Researcher: The target is the small subunit of exodeoxyribonuclease 7 from Bacillota. Its site is a largely hydrophobic helical surface with polar edges, faced by two binder helices.

Target sequence: MENITFEQAMNRLEEIVSALENNQISLEKSVELFQEGIQLTKLCNDKLEGIENKVAKILVDGKLEDLNLEE

Starting binder: SAQIKLAILLFRIQTDFQKIAEEVEEEIEELKKEGEEGEEEVEELEKILKKMKNLLDIGSPLLEIIMYQIAPNQ

A model of the two together, with the target as the first chain:
Amino acid sequence: MENITFEQAMNRLEEIVSALENNQISLEKSVELFQEGIQLTKLCNDKLEGIENKVAKILVDGKLEDLNLEE
Amino acid sequence: SAQIKLAILLFRIQTDFQKIAEEVEEEIEELKKEGEEGEEEVEELEKILKKMKNLLDIGSPLLEIIMYQIAPNQ
Repeated sequence: MENITFEQAMNRLEEIVSALENNQISLEKSVELFQEGIQLTKLCNDKLEGIENKVAKILVDGKLEDLNLEE
Repeated sequence: SAQIKLAILLFRIQTDFQKIAEEVEEEIEELKKEGEEGEEEVEELEKILKKMKNLLDIGSPLLEIIMYQIAPNQ
């Protein structure tokens, strides 16, 4: 779990949601899945903060492209 | 869109786990009505419930942080 990709983490979160909504899992498994879900959410959020900063830079540079489209 | 997806997934996880914790609380109350015969099960469930509540207390502020990132700066 140390170096998973954003896509892998999001896919795992979807699996955790499905498992928790399925009432056939044990209580101990529910606790484990929720704890994993919190950890994965933190990882995903950290990756998105890096993407958000990159998007802000692109929008600044893209300002000139928008002006060119008008011309 | 990815940030919104993450918020939705965490919201569902938090909500579903909270429902499970509520079901555990109800089961504890039912077992307490049985008196002495339910004591061992109550003790085990109360330990698990305490862990569940501690985890929910971690999830709630994390959800608030993620939701806040969606809203304030457009």

Modeller: All the structures and binding effects we discuss are computed, not measured. Each variant alters the reference, the best binder so far, and is compared with it.

Researcher: What about changing the binder's lysine 5 to valine, isoleucine 13 to histidine and phenylalanine 17 to serine?

Modeller: That is expected to reduce affinity sharply, with no reliable pose. Ile13 and Phe17 originally meet the target's hydrophobic patch around Phe34, which probably suits polar replacements poorly.

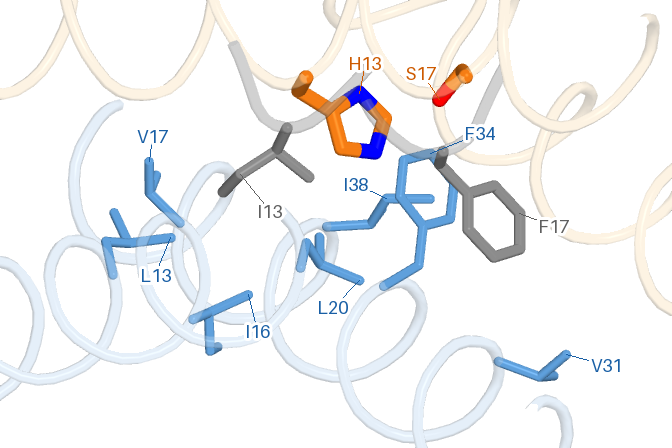
Isoleucine 13 to histidine and phenylalanine 17 to serine, overlaid on the earlier pose near target Val17, Leu20 and Phe34, with old side chains gray, new ones orange and target residues blue. Here and below, any dashes link polar atoms that lie close in one sampled model; the text goes by what most predictions agree on, which may be fewer bonds.

Researcher: Leucine 6 to proline, isoleucine 13 to leucine and isoleucine 58 to leucine?

Modeller: The variant is expected to reduce affinity. Pro6 loses target Thr41 and Asn45 and may distort the first helix. Leu13 keeps hydrophobic contacts, while Leu58 leaves target Ile38.

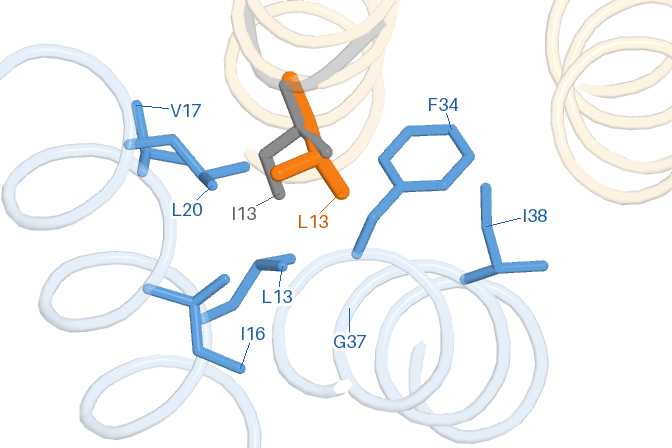
Isoleucine 13 to leucine, near target Val17, Leu20 and Phe34.

Researcher: Isoleucine 20 to methionine and isoleucine 66 to arginine?

Modeller: A large reduction in affinity is expected, and the pose is uncertain. Both isoleucines only graze the target, so their contacts don't explain it.

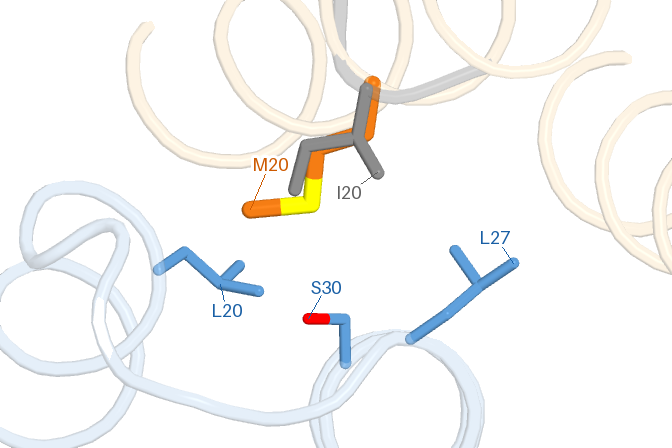
Isoleucine 20 to methionine, near target Leu20, Leu27 and Ser30.

Researcher: Isoleucine 20 to arginine and glutamine 69 to serine?

Modeller: This pair is expected to enhance affinity and becomes the reference. Arg20 lies against target Leu27 and hydrogen-bonds to Ser30 and the loop backbone at Ile25. That plausibly outweighs losing Gln69's hydrogen bond to target Glu49.

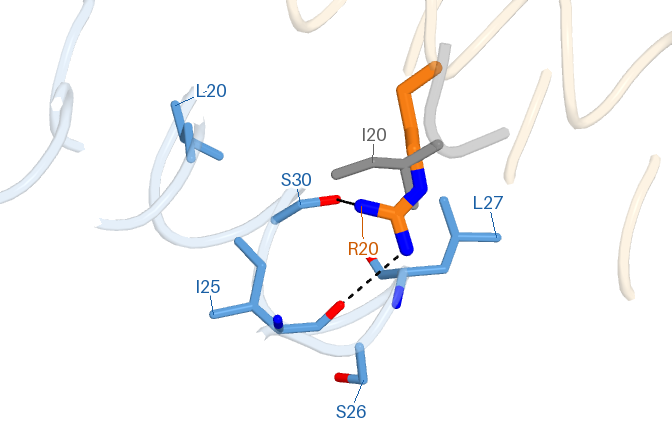
Isoleucine 20 to arginine, near target Ile25, Leu27 and Ser30.

Researcher: Leucine 6 to glutamate and arginine 20 to leucine?

Modeller: Affinity is expected to fall. Glu6 trades target Thr41, Cys44 and Asn45 for Met10, bringing charge to a hydrophobic spot. The binder's Leu20 still touches target Leu27 but cannot make arginine's hydrogen bonds.

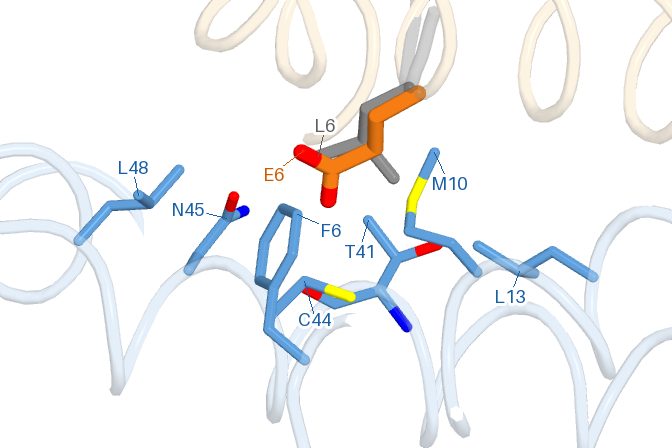
Leucine 6 to glutamate, near target Met10, Thr41 and Cys44.

Researcher: Leucine 6 to phenylalanine and arginine 12 to lysine?

Modeller: These are expected to reduce affinity. The ring adds target Met10, Leu13 and Leu48 but loses Asn45, while Lys12 lacks arginine's salt bridge to target Glu21. Broader contact need not mean better fit.

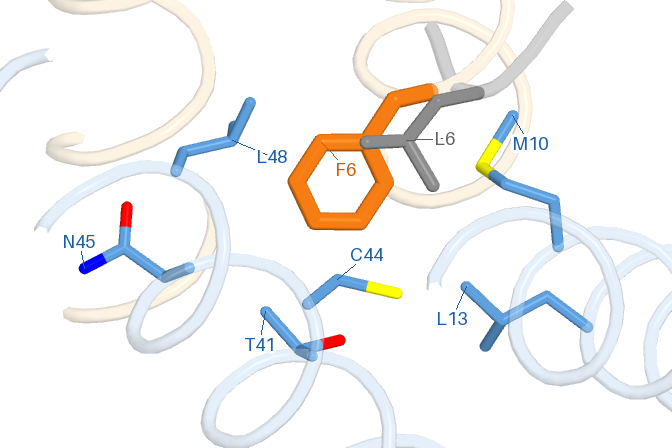
Leucine 6 to phenylalanine, near target Met10, Cys44 and Leu48.

Researcher: Leucine 6 to phenylalanine with phenylalanine 17 to leucine?

Modeller: Expected affinity drops steeply, and no dependable pose emerges. Adding bulk beside target Cys44 while removing it beside Phe34 may unsettle the first helix.

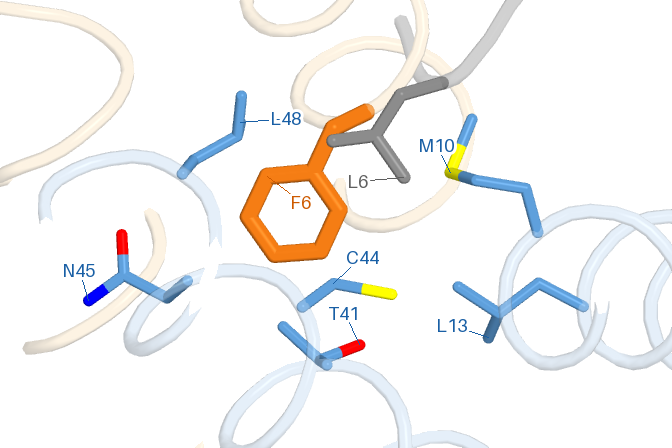
Leucine 6 to phenylalanine, near target Leu13, Thr41 and Cys44.

Researcher: Leucine 62 to glutamine and isoleucine 66 to glutamine?

Modeller: They are expected to reduce affinity greatly. Gln66 hydrogen-bonds to target Asn45, which Ile66 merely touches, but Gln62 keeps Thr41 and loses Lys42. The second helix probably needs nonpolar cover here.

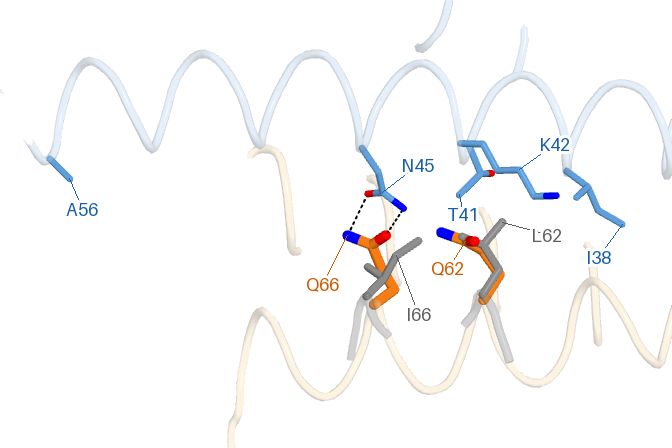
Leucine 62 to glutamine and isoleucine 66 to glutamine, near target Thr41, Lys42 and Asn45.

Researcher: Leucine 6 to glutamate and glycine 59 to tryptophan?

Modeller: A major loss of affinity is expected, without a trustworthy pose. Beyond the charge at position 6, tryptophan may not fit where glycine just brushes target Ile38.

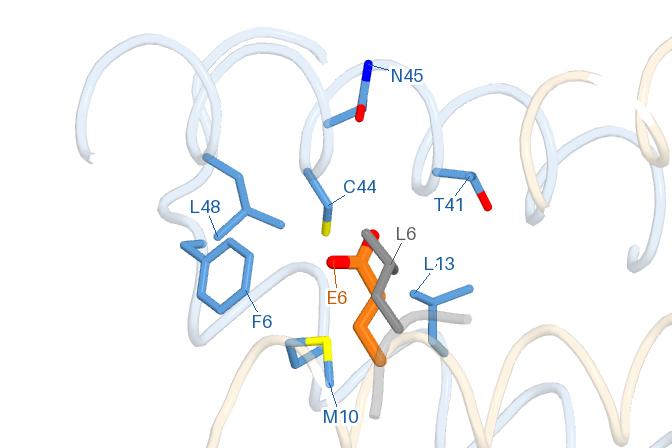
Leucine 6 to glutamate, near target Thr41, Cys44 and Asn45.

Researcher: Arginine 12 to isoleucine and phenylalanine 17 to leucine?

Modeller: We should expect reduced affinity. Ile12 keeps target Val17 but cannot pair with Glu21. Leu17 retains target Phe34 while losing Ser30 and Val31, and Arg20's bond to the target loop disappears.

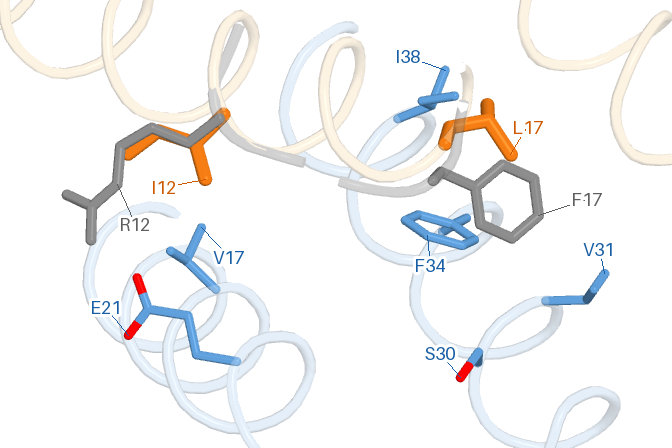
Arginine 12 to isoleucine and phenylalanine 17 to leucine, near target Glu21, Val31 and Phe34.

Researcher: Arginine 12 to lysine and isoleucine 13 to methionine?

Modeller: Together they are expected to enhance affinity, and both carry forward. Met13 keeps isoleucine's contacts and also reaches target Leu13 and Ile38. Its flexible chain probably fills the patch better, offsetting the lost salt bridge from position 12 to target Glu21.

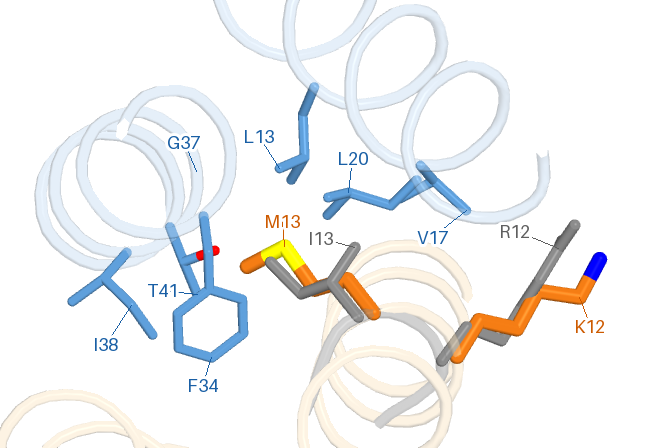
Arginine 12 to lysine and isoleucine 13 to methionine, near target Leu13, Val17, Phe34 and Ile38.

Researcher: Leucine 9 to methionine, phenylalanine 17 to isoleucine and isoleucine 65 to lysine?

Modeller: Enhanced affinity is expected, making this the reference. Met9 adds target Met10 to leucine's contacts, and Ile17 keeps Ser30 and Phe34 but loses Val31. Where Ile65 skims target Asn45, Lys65 forms a salt bridge with Glu49. No substitution can be credited alone.

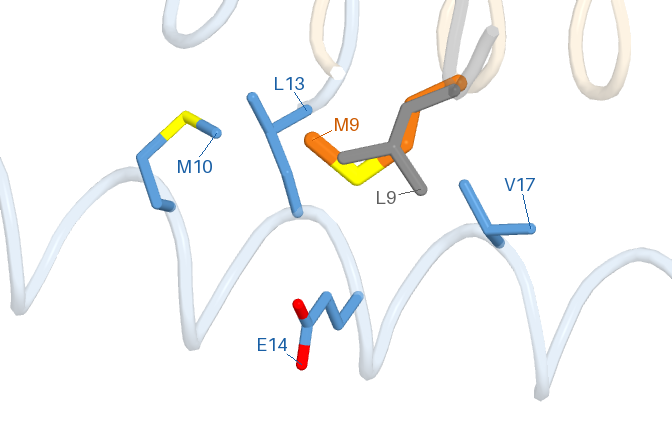
Leucine 9 to methionine, near target Met10, Leu13, Glu14 and Val17.

Researcher: Methionine 13 to tyrosine, aspartate 16 to arginine and arginine 20 to leucine?

Modeller: That is expected to reduce affinity severely, leaving the pose unresolved. Arg16 might complement target Glu21, but tyrosine may crowd the space beside target Gly37, and leucine forfeits Arg20's hydrogen bonds.

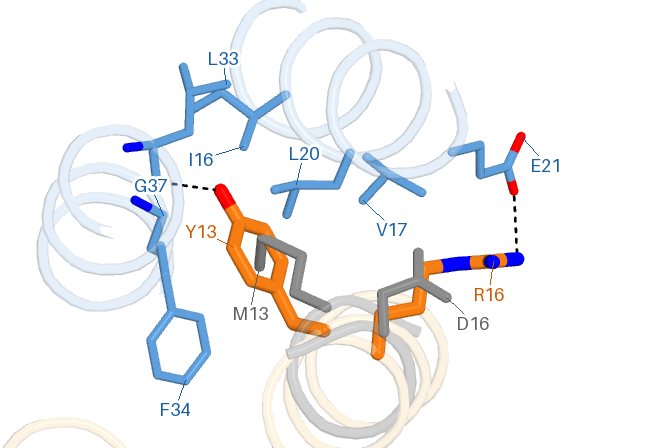
Methionine 13 to tyrosine and aspartate 16 to arginine, near target Glu21, Phe34 and Gly37.

Researcher: Glutamine 3 to asparagine, lysine 5 to glycine and aspartate 16 to histidine?

Modeller: Expected affinity is essentially unchanged, so the reference stays. Asn3 loses the hydrogen bond to target Glu52, and Gly5 the salt bridge to Glu14. His16 may compensate by removing a negative charge near target Glu21 and hydrogen-bonding to the backbone of target Leu20.

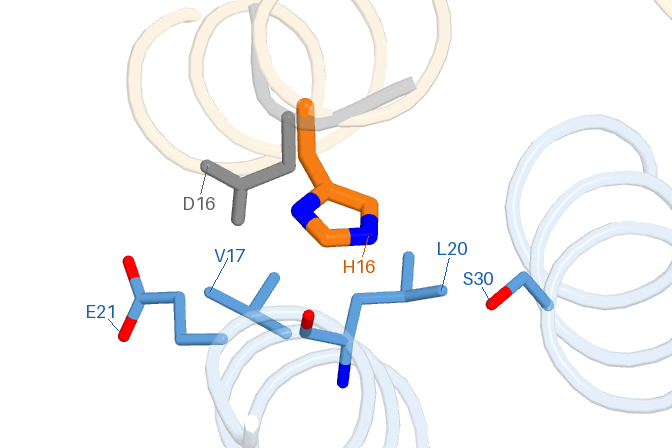
Aspartate 16 to histidine, near target Leu20 and Glu21.

Researcher: Isoleucine 48 to threonine and serine 69 to glutamine?

Modeller: No real change in affinity is expected, and neither is kept. Thr48 holds target Leu27 but loses Glu28, while Gln69 regains its hydrogen bond to Glu49. These peripheral effects may be small or may cancel.

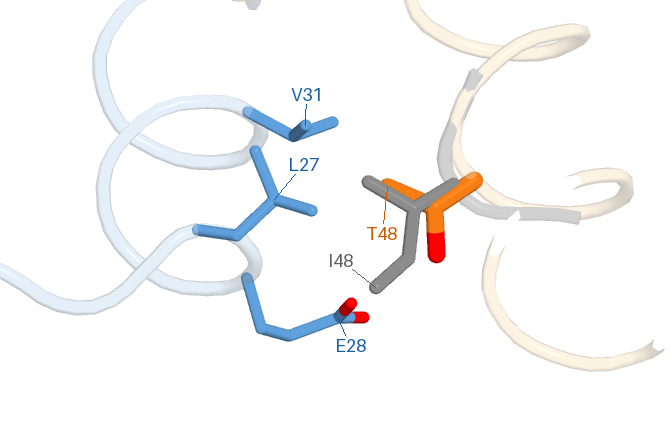
Isoleucine 48 to threonine, near target Leu27 and Glu28.

Researcher: Isoleucine 17 to tryptophan and leucine 62 to glutamine?

Modeller: Affinity is expected to plunge, with no convincing pose. Tryptophan may be too large beside target Ser30 and Phe34, and glutamine again replaces the nonpolar cover over target Thr41 and Lys42.

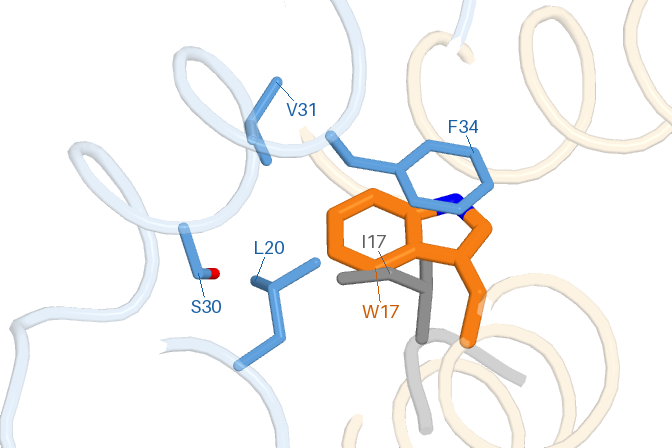
Isoleucine 17 to tryptophan, near target Ser30, Val31 and Phe34.

Researcher: Glutamine 3 to methionine and methionine 13 to isoleucine?

Modeller: This variant is expected to reduce affinity markedly. Met3 keeps target Leu48 but loses the hydrogen bond to Glu52, and the shorter Ile13 misses target Leu13 and Leu20. Since the variant with Asn3 tolerates losing that bond, position 13 is the likelier cause.

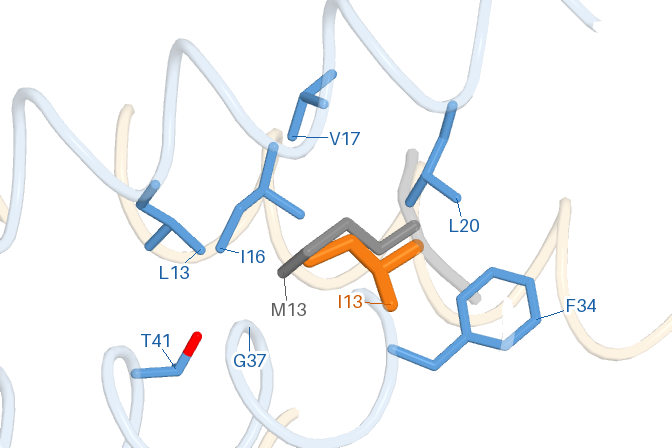
Methionine 13 to isoleucine, near target Leu13, Leu20 and Phe34.

Researcher: Which design is best overall?

Modeller: The reference with Met9, Lys12, Met13, Ile17, Arg20, Lys65 and Ser69. Its modelled interface is well defined, and its expected affinity is far above the starting binder's.

Final binder: SAQIKLAIMLFKMQTDIQKRAEEVEEEIEELKKEGEEGEEEVEELEKILKKMKNLLDIGSPLLEKIMYSIAPNQ

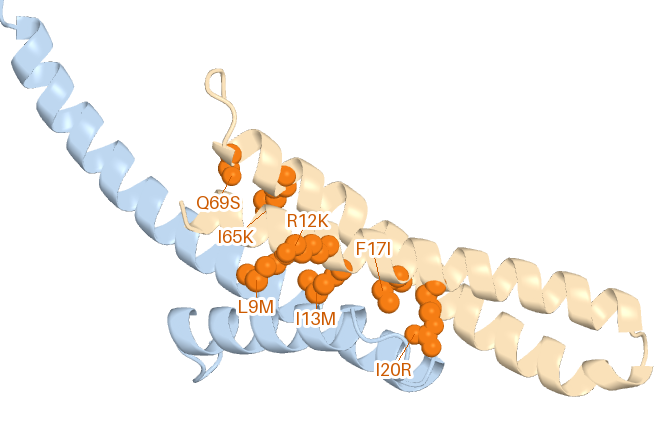
The final complex, with the target pale blue, the binder pale orange and side chains that differ from the start as orange spheres.

Researcher: What does this target want from a binder?

Modeller: The predictions favor a hydrophobic core, though the substitutions come in groups, so individual roles are inferred. On the first helix, that means leucine at 6, flexible methionines at 9 and 13, and isoleucine or phenylalanine at 17, covering the target from Met10 and Val17 across to Phe34 and Cys44. On the second, Leu55, Leu62 and Ile66 cover the stretch from target Phe34 to Asn45.

At the edges, they favor arginine at 20 to hydrogen-bond with target Ile25 and Ser30, and lysine at 65 to pair with Glu49. Binder positions 5, 16, 48 and 69 appear more tolerant. They disfavor proline, glutamate or phenylalanine at 6, histidine or tyrosine at 13, serine, leucine or tryptophan at 17, tryptophan at 59 and glutamine at 62.